# Tuning a nanobody against a phage capsid protein

The target, a phage major capsid protein from Lachnospiraceae (possibly one domain of it): MSTVLELMEKRKKAWETAKAFLDSRRGSDGLISAEDNATYERMEADVVALGKEIERLQRQAAIDAELTKATSEPIKDKPGMKPGDNAHVW

The starting nanobody: EVKLVESGGGLVQPGGSLRLSCAASGSISEFYFLGWYRQTPGKQRDLVADINIAGSTNYGDSVKGRFTISRDNTKNTVYLQMNSLKPEDTAVYYCYGLDFNGREYWGQGTQVTVSS

The two are predicted to dock like this:
């Protein structure tokens, strides 16, 4: 199981826990106390932080894939030139 | 039916250290948050520290840099290392847990007194 999959599972579990907490704490008016809201917000912050890390790892994997592909293909005049760039030497 | 049981409280001089332990009767892996709150008479319980399922820690402002929370899943125990203790740290310290169903659990409390 990859690190990304593990983080996705933790993020899902964090969100499910946050929702369960809110549901258990809502009063008949649909509101929660300030103390319960602070607890909820800590869980929500965890969900956001896990999401950011997942996105970072996904970007890293995409960059790694691009660099591996570029290494295995014929190299143009300069490393890193993109398709469609002018064939220009500075 | 999970129970949280604190130990390690006591009397200590200013500048001293204590280590609190909280043992769970079940598995601490069933908790989203595990941590510590403290309370002085007539005041609300204040967050001291907690640790979540990802190992991320959170500390109250007044204890940052002095207290360290940790967990040992094999011993079903969460620890609070308290260093550089001050008279303001005098309180009853409660172990706290929030499980994956959103239920909160509280220990019985252990007294920490910081006085010369």
């Amino acid at each position: 199981m990859s690190t990304v999959l593990e983080l996705m599972e933790k993020r899902k579990k964090a969100w499910e826990t946050a929702k369960a907490f809110l549901d258990s704490r809502r009063g008949s008016d649909g509101l929660i106390s300030a103390e319960d809201n602070a607890t909820y917000e800590r869980m929500e912050a965890d969900v956001v932080a896990l999401g950011k890390e997942i996105e970072r790892l996904q970007r890293q994997a995409a960059i790694d894939a691009e660099l591996t592909k570029a290494t295995s293909e014929p190299i143009k005049d300069k490393p890193g030139m993109k398709p469609g760039d002018n064939a220009h030497v500075w | 039916e999970v129970k949280l049981v604190e130990s390690g409280g006591g009397l200590v001089q200013p500048g001293g250290s204590l280590r609190l332990s909280c043992a769970a009767s079940g598995s601490i892996s069933e908790f989203y948050f595990l941590g510590w709150y403290r309370q002085t008479p007539g005041k609300q319980r204040d967050l001291v520290a907690d640790i979540n399922i990802a190992g991320s820690t959170n500390y109250g402002d007044s204890v940052k840099g002095r207290f360290t929370i940790s967990r040992d899943n094999t011993k079903n125990t969460v620890y609070l290392q308290m260093n550089s203790l001050k008279p303001e740290d005098t309180a009853v310290y409660y172990c706290y847990g929030l499980d994956f169903n959103g239920r909160e659990y509280w220990g019985q409390g252990t007294q920490v007194t910081v006085s010369s």

The site was a helical surface where the target's nonpolar A14, F21 and M43 lay among charged K10, K13, R25, R42 and D46. All three of the nanobody's binding loops, CDR1, CDR2 and CDR3, reached it.

Every structure and outcome here was computed, not measured in an assay. Each mutant was built on the baseline, the best design up to that point, and compared with it.

## The large side chains of CDR1 and CDR3

The first mutant paired L98I with F100P in CDR3, and predicted binding stayed about level. I98 kept leucine's contacts with target F21 and M43. Proline gave up the ring's contact with target K13 but made a backbone hydrogen bond to T17, and new contacts elsewhere with target E35 and T39 may also have compensated.

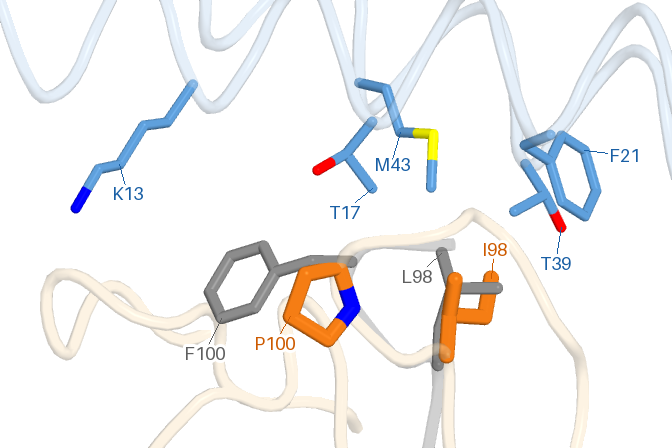
L98I and F100P, with old side chains in gray, new ones in orange, and target K13, T17, F21, T39 and M43 in blue. Only one of the repeated predictions is pictured each time, with dashes for its possible hydrogen bonds; the text counts only contacts that most of the models share.

Y32D in CDR1 was expected to make little difference. Tyrosine had lain against target A14, T17 and M43 and hydrogen-bonded to D46, whereas aspartate put a like charge beside D46. The nanobody shifted and lost CDR3 contacts, but its S29 and E30 gained a hydrogen bond and a salt bridge to target K10, perhaps offsetting the cost.

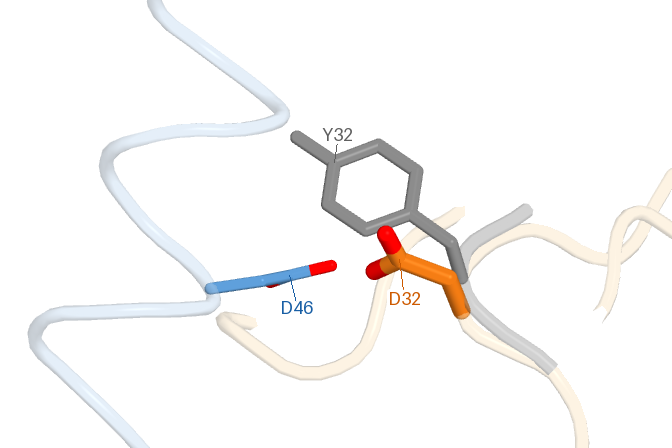
Y32D beside target D46, with the old binder laid onto the new pose.

By the model, F100H made binding less likely. Phenylalanine had rested against target K13, and the mutant could not be placed reliably. A more polar ring may suit lysine's hydrocarbon stem less well.

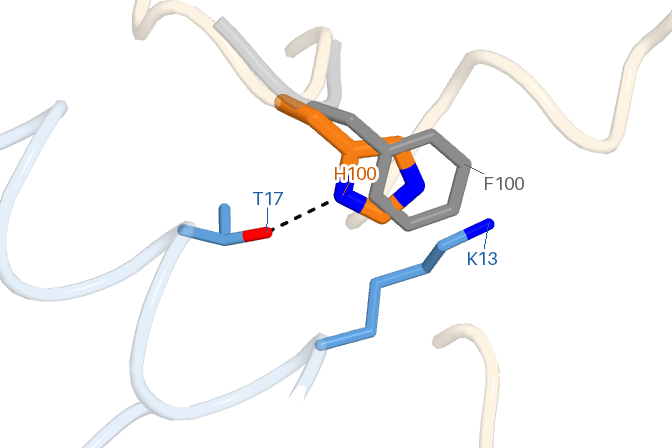
F100H with target K13 and T17.

The CDR1 swap F33I was expected to hurt badly. The ring had covered target R42 and M43, and no dependable complex emerged without it. A branched side chain probably could not replace that broad, flat surface.

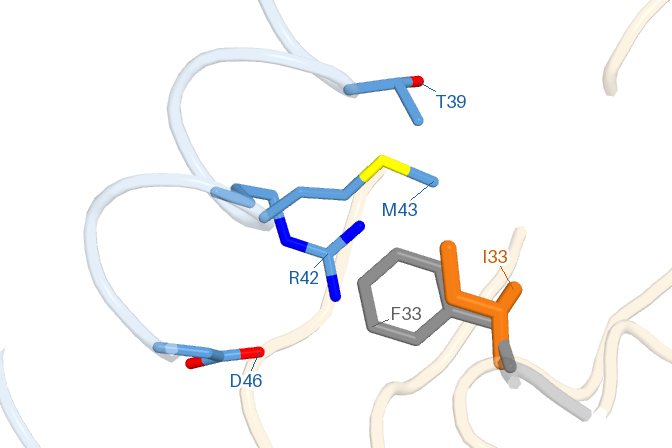
F33I with target T39, R42, M43 and D46.

Combining Y32W with N101R in CDR3 lowered the modelled chance of binding. Tryptophan kept tyrosine's contacts, but position 101 went from grazing target A20 to placing a positive charge against K13. The pose moved, and binder L98 and F100 lost their nonpolar contacts. Repulsion was a plausible cause, though neither swap was tested alone.

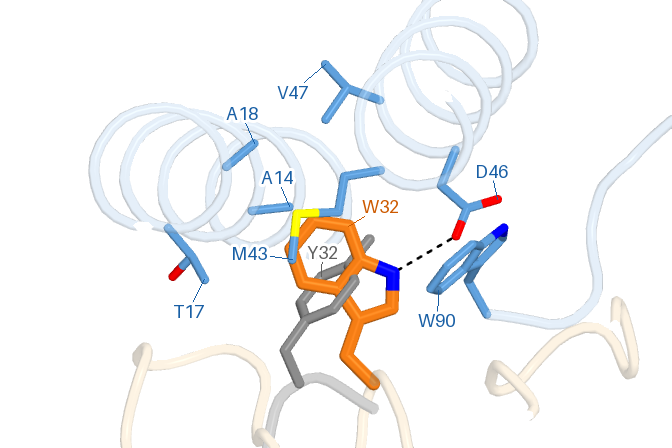
Y32W with target residues including A14, T17, M43 and D46.

## CDR2 and its neighboring loops

A54V in CDR2 was expected to help. Alanine had only brushed target K10, while valine reached L50, so its extra methyl groups probably buried more nonpolar surface. A54V was carried forward into the baseline.

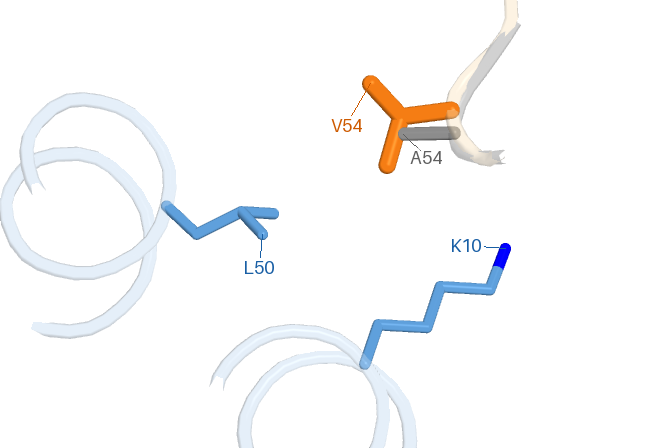
A54V with target K10 and L50.

A mutant carrying Y32I and the CDR3 swap E104N was less likely to bind, by the model. Isoleucine lost target M43 and the hydrogen bond to D46, neutral asparagine lost the salt bridge to target R25, and the nanobody shifted. Either swap could have been responsible.

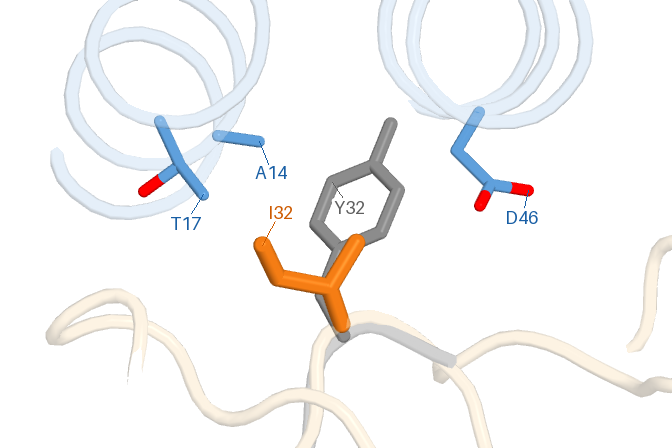
Y32I with target A14, T17 and D46, the old binder laid onto the new pose.

With F100R, predicted binding fell sharply. The mutant had no trustworthy placement, but arginine would have brought a positive charge to where the ring met target K13, suggesting repulsion.

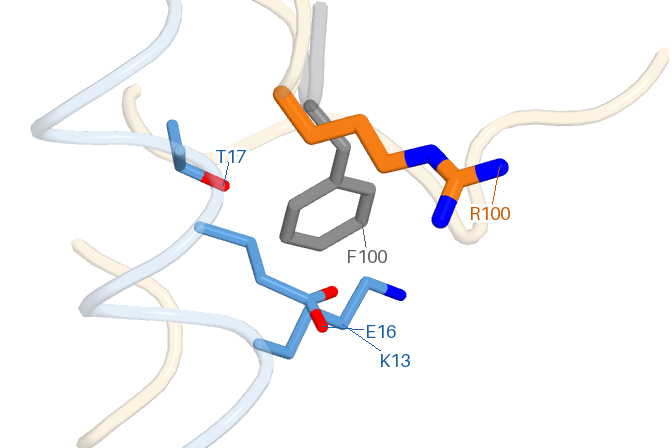
F100R with target K13, E16 and T17.

N58Y in CDR2 was expected neither to help nor to hurt. Asparagine had sat against target R42, which the larger tyrosine only skimmed, while binder F100 picked up target T17. The baseline kept N58.

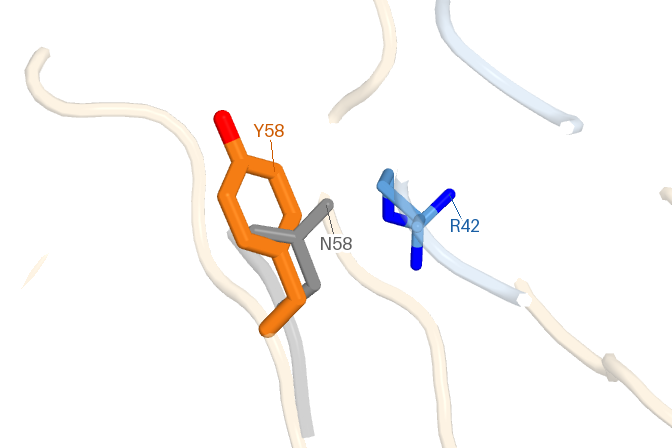
N58Y beside target R42.

Together, Y32K and F100L made binding far less likely in the model. They removed one ring from the target patch around A14 and M43 and another from K13. Without a reliable structure or either swap alone, the damage could not be divided between them.

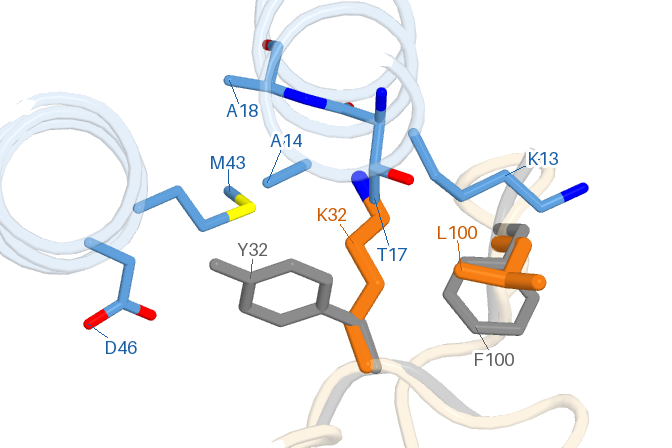
Y32K and F100L laid onto the earlier design's pose, with target residues including K13, T17, M43 and D46.

N52H in CDR2 was expected to do serious harm. Asparagine had hydrogen-bonded to target D46, and the mutant found no convincing fit. Histidine may have been too bulky to make that bond in the available space.

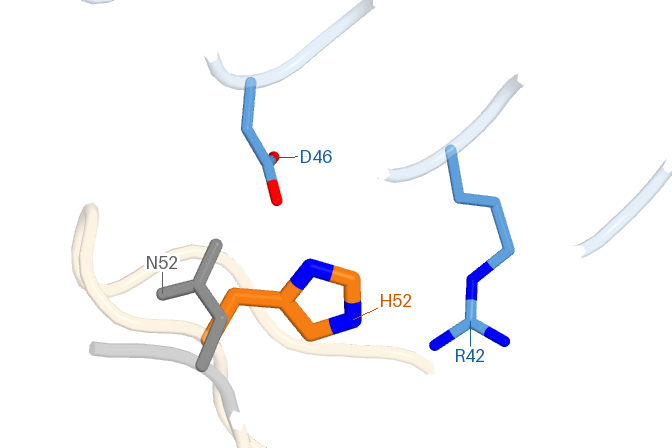
N52H with target R42 and D46.

Pairing Y32K with I53M in CDR2 also left the nanobody much less likely to bind, by the model. Isoleucine had touched target K10, and the new arrangement was too uncertain to read. Lysine at 32 was the shared suspect in two large drops, despite the opposite charge of target D46 nearby, but it was never isolated.

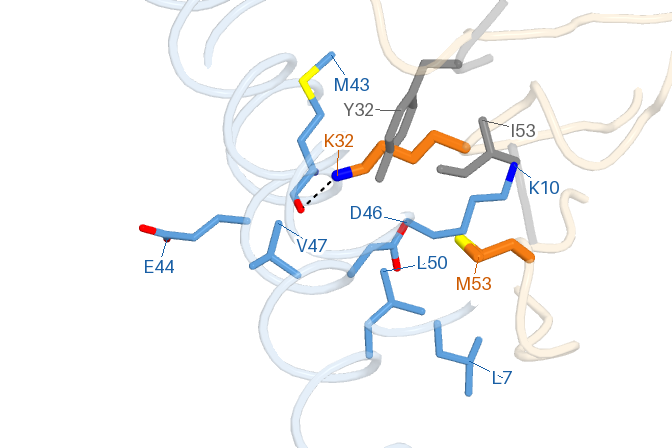
Y32K and I53M with target residues including K10, M43, D46 and L50.

V54F left the predicted chance of binding about the same. Phenylalanine kept target L50 and added K10 and D46, so the contacts alone did not explain the lack of gain. Valine stayed.

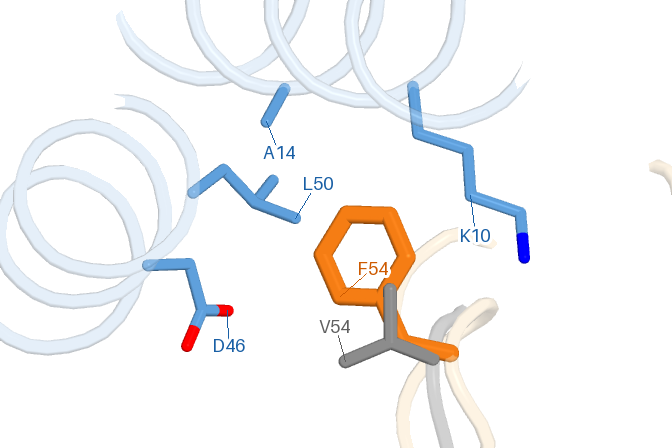
V54F with target K10, A14, D46 and L50.

No real change was expected from N52S. Serine preserved the hydrogen bond to target D46, and binder S56 gained bonds to R42 and D46, while binder L98 lost target M43. A small polar group seemed sufficient here, but the baseline retained asparagine.

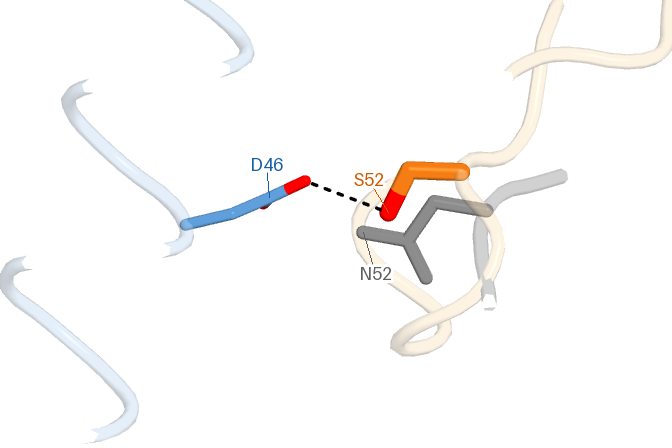
N52S beside target D46.

## The edges of the interface

In CDR3, G102A made the nanobody more likely to bind, by the model. Glycine had made only glancing contact with target A20, F21 and S24, whereas alanine settled against A20 and F21. The methyl group may have filled a gap or steadied the loop, although binder L98 lost target M43. G102A joined the baseline.

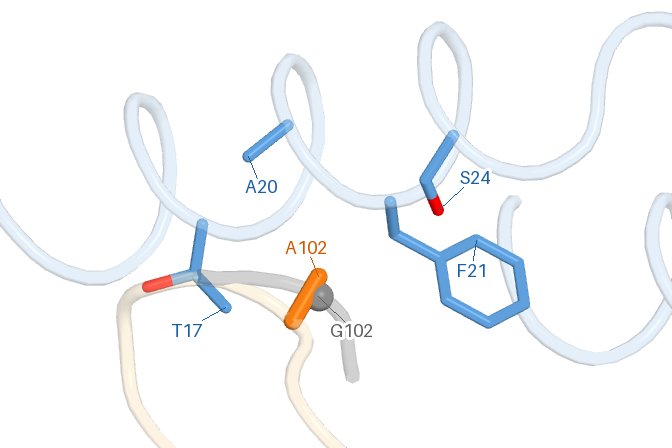
G102A with target T17, A20, F21 and S24.

I53F in CDR2 and E104D in CDR3 were together expected to help. Phenylalanine met the same target K10 and A14 as isoleucine, aspartate kept the salt bridge to target R25, and binder V54 lost target L50. Those contacts did not explain the gain, and neither swap could be credited alone. Both were kept.

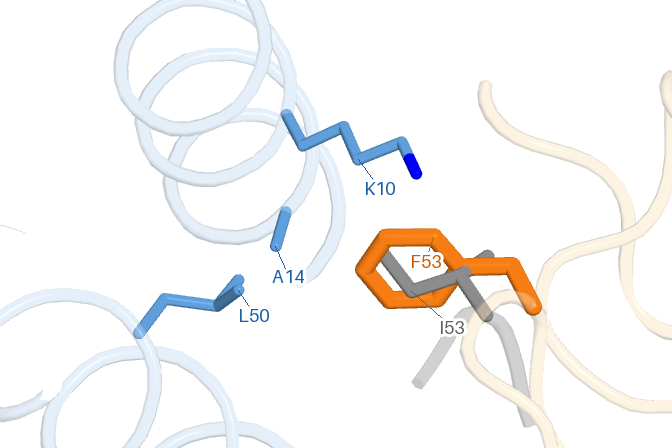
I53F with target K10, A14 and L50.

## The whole interface

The best design carried I53F, A54V, G102A and E104D. By the model it was far more likely to bind than the starting nanobody, and its interface was predicted with confidence.

Its sequence: EVKLVESGGGLVQPGGSLRLSCAASGSISEFYFLGWYRQTPGKQRDLVADINFVGSTNYGDSVKGRFTISRDNTKNTVYLQMNSLKPEDTAVYYCYGLDFNARDYWGQGTQVTVSS

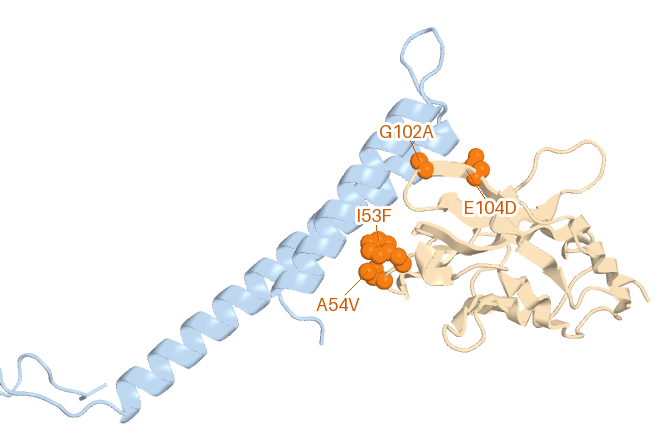
The final complex, with the target in pale blue, the binder in pale orange and side chains that differ from the start as orange spheres.

At the center, the predictions favored aromatic side chains in CDR1: F33 over target T39, R42 and M43, and Y32 across target A14, T17, M43 and D46. Aspartate was tolerated at 32, with a shifted pose. In CDR3, they favored nonpolar L98 against target F21 and M43, and F100 against K13 and T17, though an isoleucine and proline pair did about as well.

The favored polar anchors were a small hydrogen-bond donor, asparagine or serine, at binder position 52 for target D46, and an acid at 104 for target R25. Binder D50, never varied, formed a salt bridge to target R42. Around the edges, modest nonpolar additions were expected to help: valine at 54, where a larger ring added nothing, and alanine at 102. F53 and D104 were favored as a pair.

The predictions argued against isoleucine at binder position 33, histidine at 52, and histidine or arginine at 100. With less certainty, because those swaps came in pairs, they also discouraged lysine at 32, arginine at 101 near target K13, and removing the charge at 104.